# Tuning an antibody Fv against a bacterial transcriptional activator domain

The target was a bacterial transcriptional activator domain-containing protein from the PVC group, possibly one domain of it: MKTRTKRTARRPERIEIAFLEALRKRCPDDDQILEALGDLYTRTGRYEDGLKVDLALVQQRPREDRVWYNLACSYALVGKTAEALNALERSVSMGYDDFDHISKDSDLDAIRRDPRFTDLMSRIQKNCDCPI

The starting antibody Fv was: VH: DVQLQESGPSLVKPSQTLSLTCSVTGDSMSRGYWSWIRKFPGNRLEYMGYVDYYDDKHYNPSLKSRISITRDTSKNQYYLDLNSVTTEDTATYYCANLKFGYWGQGTLVTVSA VL: DIVLTQSPATLSVTPGNSVSLSCRASQSVSSYLHWYQQKSHESPRLLIKAASTLVSGIPSRFSGSGSGTDFTLSINSVETEDFGMYFCQQDNTNNDTFGGGTKLEIK

Predicted complex (target, then binder):
């Protein structure tokens, strides 16, 4: 998964955002519109707007590991490290297991050195066998 | 290997509460969502609801006033309580984690006067 | 509720032939559609997740396709162990629903 890099929106992205925002007013719970907006907000450095969209998406799809992962990234990008770690744990709980991507994703840099992050990465690597 | 096994009564009288236990081995219940599904005579399947590791719950709206799904992490079990049963609740009840395709063997519960 | 309509209700096939089973949703479920097999006296077995992803350990003669409202499970060269019930299931929302099933039986 590509690293989300902060940058100012170019004219075509501003037009696309405005279009999707108008579509969202008509279809406020459409997942495809929300996902497209969230991606554009994050890529153009609008991290608080991206977070709001990711919060809406987890309400609609609380069982989708990818949606919780994106919320963790959005929390980390706005500096809410405790919330980012909570969302990342939920992503893993819902089946996310690409720990190589987690360890390399620059969107998570704010939480990478947290002991909870290290503990979570350790649990991802364990088999789900529960020795008795 | 993850294994799920239902236990509970096979016969319940109308107006009583149907209570079932799902015992989970090979998983600490930390992943996915832990569901109850039932299969009526005639092979119709109905999703009843789930509980997850963070104790978040969702119930089928058709059952919402009658259903409770709870868990006990110390016993590695989760539970179904279905209140005020009628003969229409006669079914084979499955516990399952649909995220990973884990299903119990199913247990037939008959509701009869 | 999102209604899943499976057709046909019963499909008779000679082993070695190929079949396609249909599942139609009353509204879009995107790719949140899964296929199960259930043989007599057994629990359901997940075959295909997310419309087209073959589950590990399932024979490659099974495949899934579709998105939105129209989905197909295909079995190339049906084998005798494939006879039984097939269900689609959607989890596009927290209120999952199942199709009524297709019985695959020997012709």
């Amino acid at each position: 998964m590509k690293t989300r890099t902060k940058r100012t929106a170019r004219r075509p992205e501003r037009i696309e955002i405005a279009f999707l925002e108008a579509l969202r007013k008509r279809c406020p719970d459409d997942d495809q519109i929300l996902e497209a907006l969230g991606d554009l907000y994050t890529r153009t450095g609008r991290y608080e707007d991206g977070l709001k969209v990711d919060l809406a998406l987890v309400q609609q799809r609380p069982r989708e590991d990818r949606v919780w992962y994106n919320l963790a990234c959005s929390y980390a990008l706005v500096g809410k490290t405790a919330e980012a770690l909570n969302a990342l744990e939920r992503s893993v709980s819902m089946g996310y297991d690409d720990f190589d991507h987690i360890s390399k994703d620059s969107d998570l840099d704010a939480i990478r050195r947290d002991p909870r992050f290290t503990d979570l990465m350790s649990r991802i690597q364990k088999n789900c066998d529960c020795p008795i | 290997d993850v294994q799920l096994q239902e236990s509970g009564p096979s016969l319940v009288k109308p107006s009583q509460t149907l209570s079932l236990t799902c015992s989970v081995t090979g998983d600490s219940m930390s992943r996915g969502y832990w569901s109850w599904i039932r299969k009526f005579p005639g092979n119709r399947l109905e999703y009843m609801g789930y509980v997850d590791y963070y104790d978040d719950k969702h119930y089928n709206p058709s059952l919402k006033s009658r259903i409770s799904i709870t868990r006990d992490t110390s016993k590695n079990q989760y539970y179904l309580d279905l209140n005020s049963v009628t003969t229409e609740d006669t079914a084979t009840y499955y516990c399952a984690n649909l995220k990973f395709g884990y299903w119990g063997q199913g247990t037939l519960v008959t509701v009869s006067a | 509720d999102i209604v899943l309509t499976q057709s046909p209700a019963t499909l008779s096939v000679t082993p070695g032939n190929s079949v396609s089973l249909s599942c139609r949703a009353s509204q879009s479920v995107s790719s949140y559609l899964h296929w199960y097999q259930q043989k007599s006296h057994e629990s359901p077995r997940l075959l295909i997740k997310a419309a087209s992803t073959l589950v590990s350990g399932i024979p490659s003669r099974f495949s899934g396709s579709g998105s939105g409202t129209d989905f197909t499970l295909s079995i190339n060269s049906v084998e005798t162990e494939d006879f039984g019930m097939y269900f689609c299931q959607q989890d596009n929302t927290n209120n999952d629903t199942f199709g009524g099933g297709t019985k695959l039986e020997i012709k």

Binder residues carry H: or L: for the heavy or light chain, numbered sequentially along each; unprefixed residues belong to the target. All structures and outcomes were computed, not measured, and may be mistaken.

The starting site joined a loop around Arg63 to a helix bearing Arg90, Ser93 and Met94. H:Tyr33 and H:Tyr50 packed against Arg63, while H:Tyr47 hydrogen-bonded to it and L:Asp96 paired with its charge. On the helix, H:Asp56 formed a salt bridge with Arg90, and the CDR-H1 backbone hydrogen-bonded to Ser93. Each design was built on, and compared with, the incumbent, the best so far.

## H:Asp27Lys, H:Phe100His and L:Tyr32Gln

Changing H:aspartate 27 to lysine, H:phenylalanine 100 to histidine and L:tyrosine 32 to glutamine gave predicted binding far inferior to the incumbent's. The lysine only grazed Asp129. In CDR-H3, histidine lost the phenylalanine's packing on Gly95; in CDR-L1, glutamine kept Arg61 but released Glu64. The pose shifted, and losing those broad aromatic surfaces may have outweighed new contacts at Ser93.

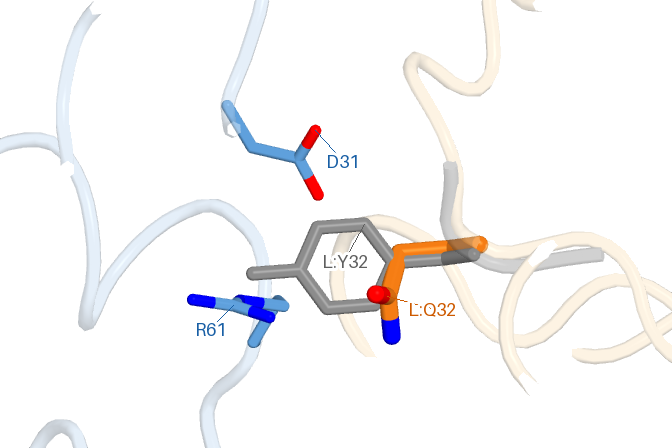
L:tyrosine 32 to glutamine near Asp31 and Arg61, old binder laid onto the new pose, with the old side chain gray, the new orange and target residues blue. Only one of the repeated predictions is pictured each time, with dashes for its possible hydrogen bonds; the text counts only contacts that most of the models share.

## H:Tyr54His and H:Lys99Glu

With H:tyrosine 54 to histidine and H:lysine 99 to glutamate in place, predicted binding was about the same. In CDR-H2, packing on Arg90 gave way to a hydrogen bond with Asp31. The CDR-H3 charge reversal traded contacts with Asp65 and Met94 for a salt bridge to Arg63. The pose was different, so this said little about tolerance within the original one.

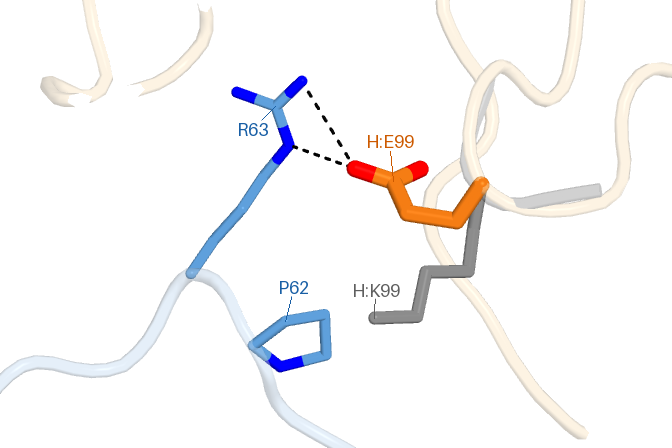
H:lysine 99 to glutamate near Pro62 and Arg63, old binder laid onto the new pose.

## H:Gly26Phe, H:Tyr33Ser and L:Asp96Ser

Taking H:glycine 26 to phenylalanine, H:tyrosine 33 to serine and L:aspartate 96 to serine was predicted to cost much affinity. No reliable pose emerged. Position 26 had made no steady contact, but the serines removed a ring and a countercharge from Arg63, a plausible cause.

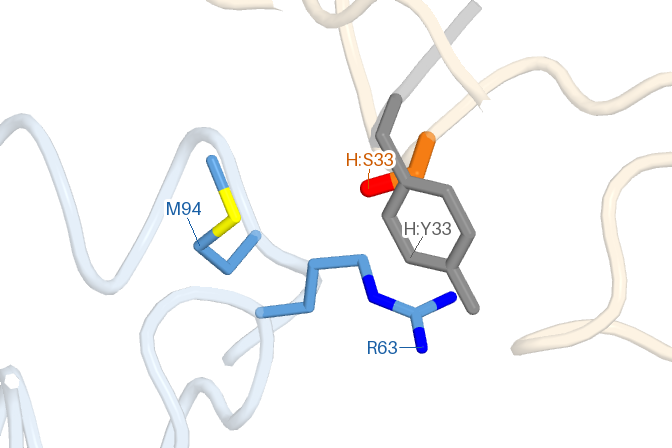
H:tyrosine 33 to serine, with Arg63 and Met94.

## H:Tyr33Asp and L:Asp91Tyr

After H:tyrosine 33 to aspartate and L:aspartate 91 to tyrosine, modelled engagement faded sharply, leaving no trustworthy pose. Aspartate could complement Arg63's charge but offers little packing surface, and tyrosine may have crowded a CDR-L3 position that had only brushed that arginine.

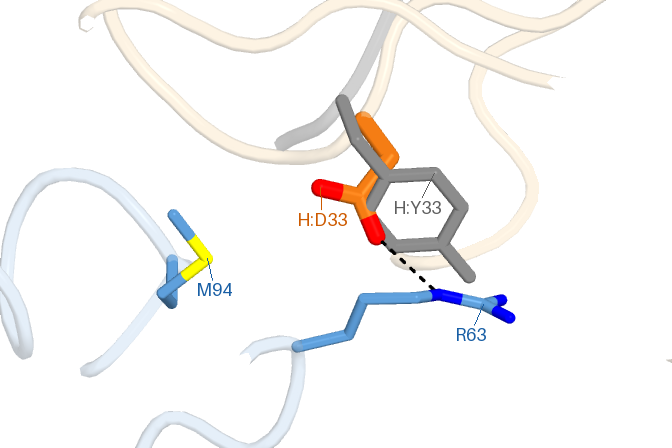
H:tyrosine 33 to aspartate, with Arg63 and Met94.

## H:Asp27Asn, H:Tyr33His and H:Tyr50Trp

The design with H:aspartate 27 to asparagine, H:tyrosine 33 to histidine and H:tyrosine 50 to tryptophan proved far inferior in predicted binding. Its pose was uncertain. Position 27 had lacked steady contact, so suspicion fell on resizing both rings against Arg63 at once.

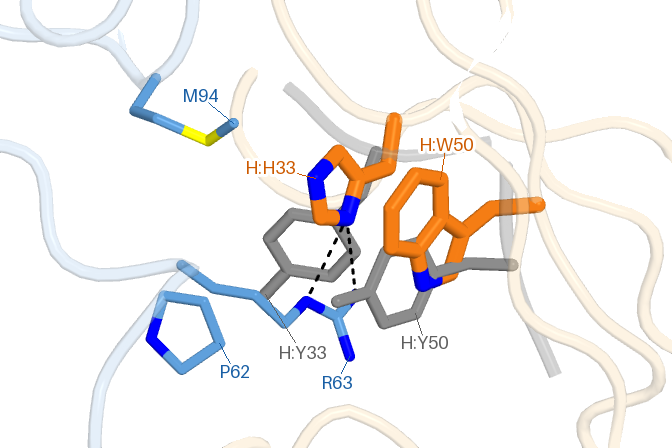
H:tyrosine 33 to histidine and H:tyrosine 50 to tryptophan, with Pro62, Arg63 and Met94.

## H:Arg31Tyr and H:Tyr33Asp

With H:arginine 31 to tyrosine and H:tyrosine 33 to aspartate, computed binding was much weaker. The original residues had rested on Ser93 and Arg63, respectively; their replacements could not be placed confidently. Aspartate 33 had now accompanied two large losses, though never alone.

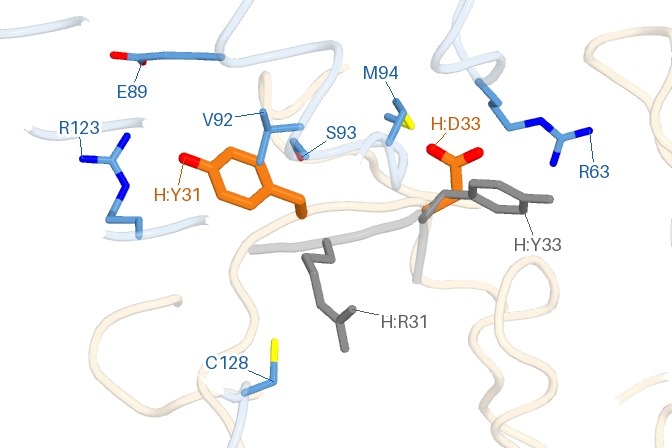
H:arginine 31 to tyrosine and H:tyrosine 33 to aspartate near Arg63, Ser93 and Met94, laid onto the earlier pose.

## H:Asp52Trp and H:Tyr54Phe

Changing H:aspartate 52 to tryptophan and H:tyrosine 54 to phenylalanine was predicted to preserve the incumbent's affinity. Where aspartate had packed on Met94, tryptophan also reached Trp68, Arg90 and Ser93, hydrogen-bonding to the last. Phenylalanine, however, only skimmed Arg90 and nearby residues. Gain and loss in CDR-H2 may have cancelled.

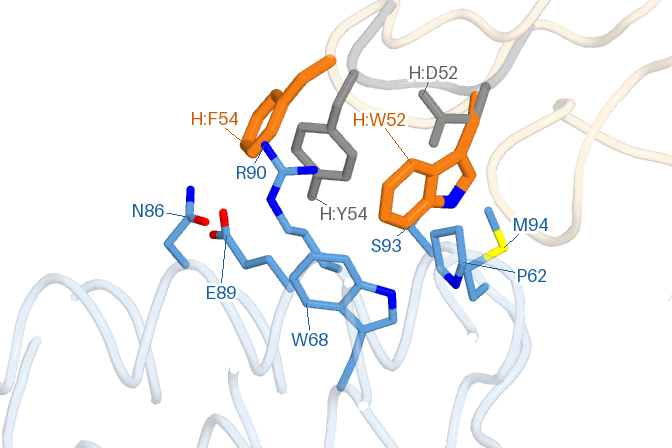
H:aspartate 52 to tryptophan and H:tyrosine 54 to phenylalanine, with Trp68, Arg90, Ser93 and Met94.

## H:Arg31Lys and H:Tyr50Gly

Following H:arginine 31 to lysine and H:tyrosine 50 to glycine, predicted engagement faded. Lysine made only glancing contact with Val92 and Ser93, and glycine had no side chain to offer Arg63. The pose shifted and H:Phe100 left Gly95, suggesting that the looser packing was felt across the site.

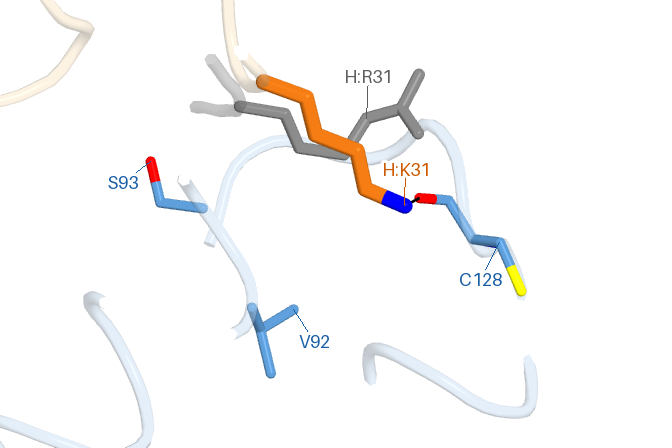
H:arginine 31 to lysine, with Val92, Ser93 and Cys128.

## H:Ser28Gln, H:Asp52Glu and L:Asp96Glu

Combining H:serine 28 to glutamine, H:aspartate 52 to glutamate and L:aspartate 96 to glutamate gave far inferior modelled binding, without a dependable pose. Serine 28 had made no steady contact. Both acids kept their charge but lengthened. Since position 52 had accommodated tryptophan, disturbed salt-bridge geometry between position 96 and Arg63 seemed the likelier explanation.

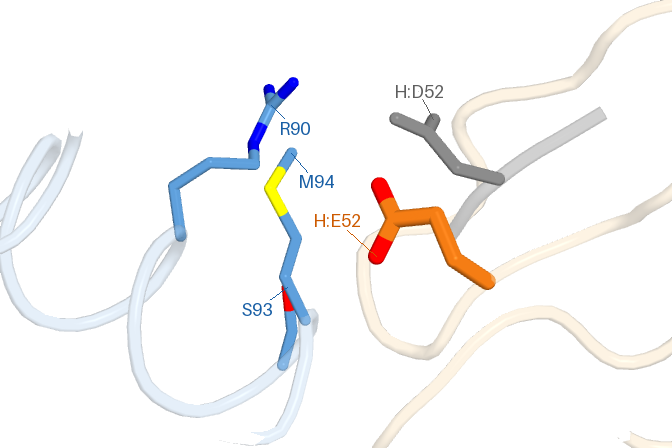
H:aspartate 52 to glutamate, with Arg90, Ser93 and Met94.

## L:Tyr32Glu and L:Asp96Asn

With L:tyrosine 32 to glutamate and L:aspartate 96 to asparagine, predicted binding was much weaker and the pose unresolved. An acid replaced the ring that had lain against Arg61 and Glu64, possibly repelling the latter, while neutral asparagine could not sustain the salt bridge to Arg63.

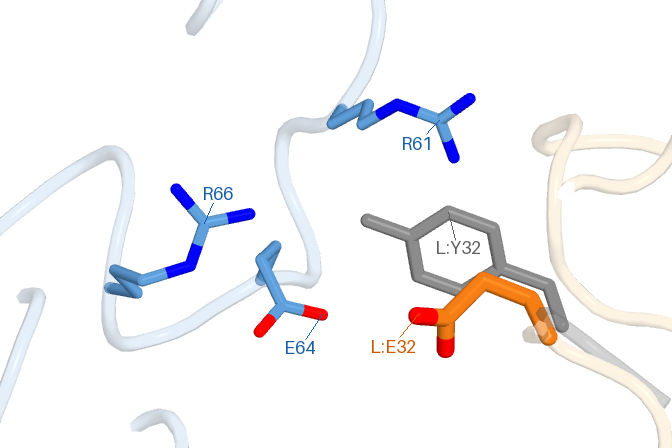
L:tyrosine 32 to glutamate near Arg61, Glu64 and Arg66, laid onto the earlier pose.

## H:Arg31Phe, H:Tyr33Leu and H:Asp56Ser

The design carrying H:arginine 31 to phenylalanine, H:tyrosine 33 to leucine and H:aspartate 56 to serine was expected to lose much affinity. No convincing pose formed. The substitutions changed the partners of Ser93 and Arg63 and removed Arg90's countercharge, so blame could not be apportioned.

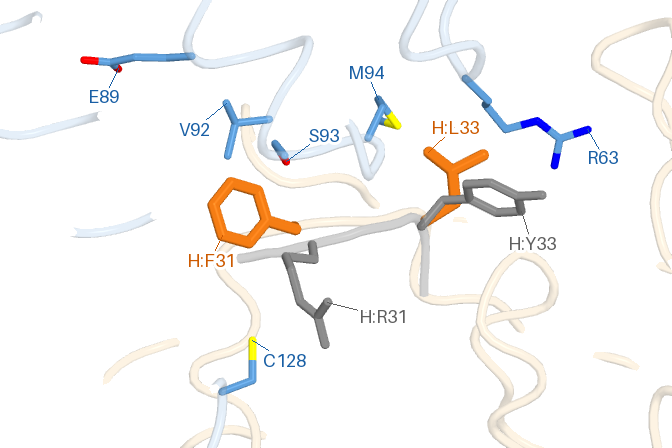
H:arginine 31 to phenylalanine and H:tyrosine 33 to leucine near Arg63, Ser93 and Met94, laid onto the earlier pose.

## H:Tyr33Leu and H:Tyr53Glu

With H:tyrosine 33 to leucine and H:tyrosine 53 to glutamate, modelled engagement held steady. Leucine still packed on Arg63 and added Met94. Glutamate, replacing a tyrosine that scarcely met Ser93, hydrogen-bonded to it and paired with Arg90. The shifted pose gave up other contacts, including H:Tyr47's bond to Arg63. Position 33 could thus do without a ring, at least in this company.

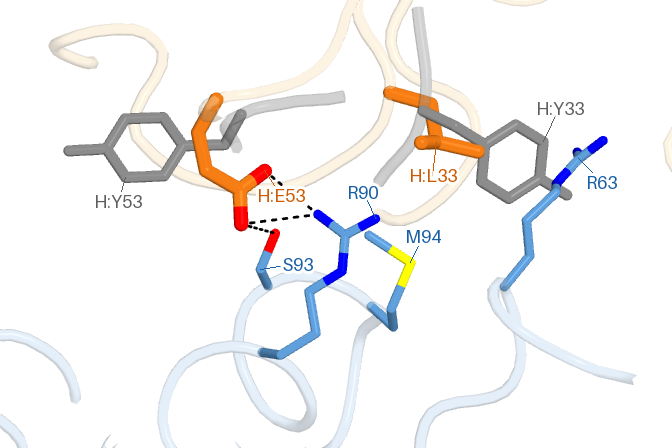
H:tyrosine 33 to leucine and H:tyrosine 53 to glutamate, with Arg63, Arg90, Ser93 and Met94.

## H:Phe100Ser and L:Asp91Glu

Changing H:phenylalanine 100 to serine and L:aspartate 91 to glutamate left predicted binding inferior to the incumbent's. Serine lost the packing on Gly95. The longer acid reached Arg63 for a salt bridge but also approached Glu64, whose like charge may have offset the benefit.

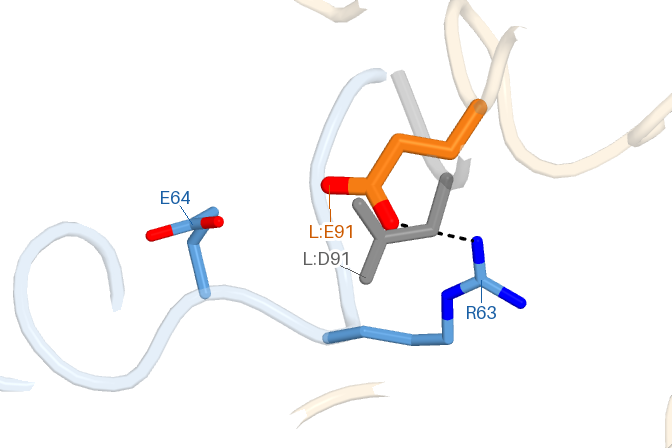
L:aspartate 91 to glutamate, with Arg63 and Glu64.

## H:Ser30Thr, H:Gly101Ala and L:Asn94Thr

With H:serine 30 to threonine, H:glycine 101 to alanine and L:asparagine 94 to threonine, predicted binding was stronger, and this design became the incumbent. Position 30 kept its backbone bond to Ser93, position 94 still packed on Pro62, and position 101 remained without steady contact. The pose shifted, and H:Lys99 lost its salt bridge to Asp65. These contacts did not explain the gain, though the new residues may have stiffened their loops.

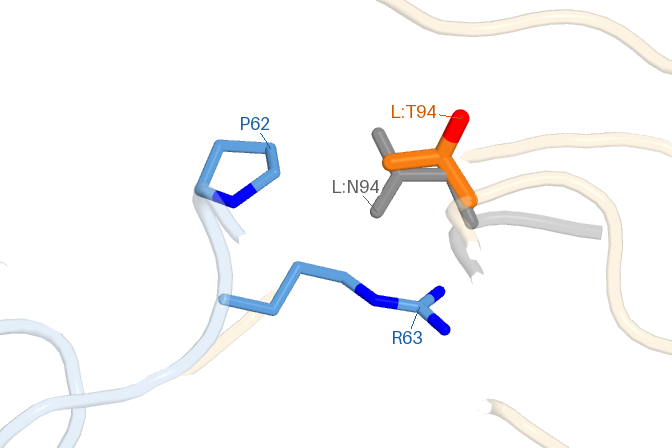
L:asparagine 94 to threonine, with Pro62 and Arg63.

## L:Ser30Arg and L:Asn92Lys

Taking L:serine 30 to arginine and L:asparagine 92 to lysine was predicted to add a great deal of affinity, and both substitutions were carried forward. Serine had made no steady contact; arginine reached from CDR-L1 to pack on Asp31 and Gln32 and form salt bridges with Asp31 and Glu35, despite nearby Arg61. Lysine, like the asparagine before it, touched the target only lightly. The contacts pointed to arginine and this acidic patch, although neither substitution was tested alone.

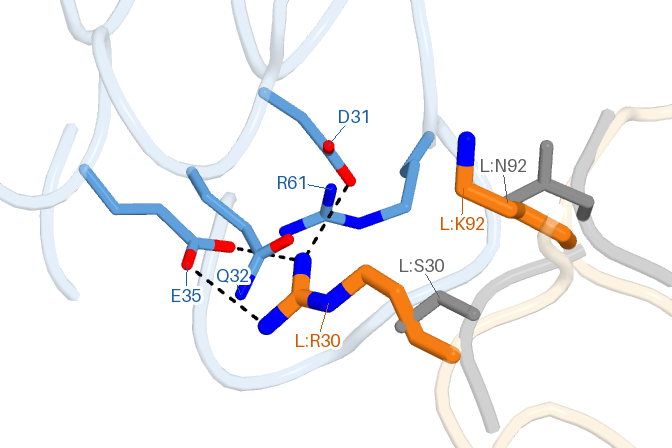
L:serine 30 to arginine and L:asparagine 92 to lysine, with Asp31, Gln32, Glu35 and Arg61.

## H:Gly32Ser, H:Tyr53Met and L:Tyr32Gln

After H:glycine 32 to serine, H:tyrosine 53 to methionine and L:tyrosine 32 to glutamine, computed engagement faded steeply. Serine retained the backbone bond to Ser93, and methionine gained packing on Ser93 and Met94. Glutamine, however, merely brushed Arg61 and Glu64, where the incumbent's tyrosine had both packed and hydrogen-bonded, probably a costly exchange. H:Thr30 also released Ser93, and H:Lys99 left Arg63 and Met94.

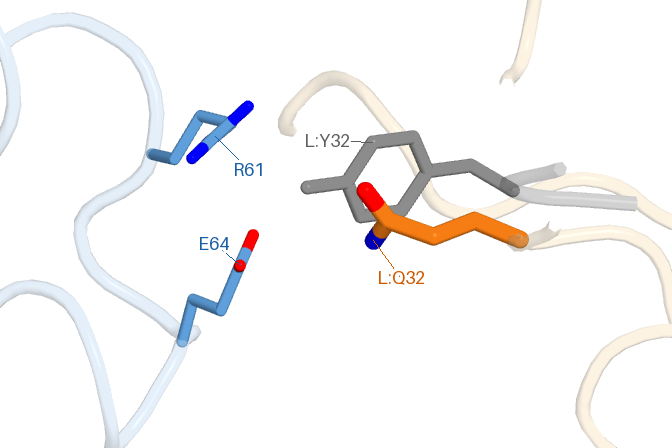
L:tyrosine 32 to glutamine, with Arg61 and Glu64.

## The final design and the target's preferences

The best design combined H:Thr30, H:Ala101 and L:Thr94 with L:Arg30 and L:Lys92. Its interface was confidently modelled and its predicted binding far stronger than at the start.

Its sequence was: VH: DVQLQESGPSLVKPSQTLSLTCSVTGDSMTRGYWSWIRKFPGNRLEYMGYVDYYDDKHYNPSLKSRISITRDTSKNQYYLDLNSVTTEDTATYYCANLKFAYWGQGTLVTVSA VL: DIVLTQSPATLSVTPGNSVSLSCRASQSVRSYLHWYQQKSHESPRLLIKAASTLVSGIPSRFSGSGSGTDFTLSINSVETEDFGMYFCQQDKTTNDTFGGGTKLEIK

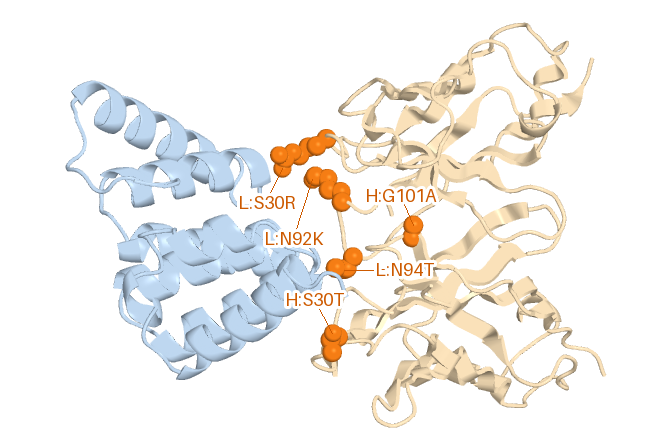
The final complex, target pale blue and binder pale orange, with side chains that differ from the start as orange spheres.

Because substitutions always came in groups, the lessons for individual positions remained inferences. The predictions favored enclosing Arg63 with a short acid at L:96, a hydrogen-bonding tyrosine at H:47 and substantial packing side chains at H:33 and H:50. They favored tyrosine at L:32 against Arg61 and Glu64, and a long cation at L:30 reaching Asp31 and Glu35. Along the Arg90 helix, the preferred arrangement kept an acid at H:56, CDR-H1 backbone bonds to Ser93, and packing on Met94 from H:52 and H:99.

The predictions argued against small or polar replacements for H:Tyr33, H:Tyr50, H:Phe100 and L:Tyr32, against altering L:Asp96 even conservatively, and against bringing extra negative charge close to Glu64.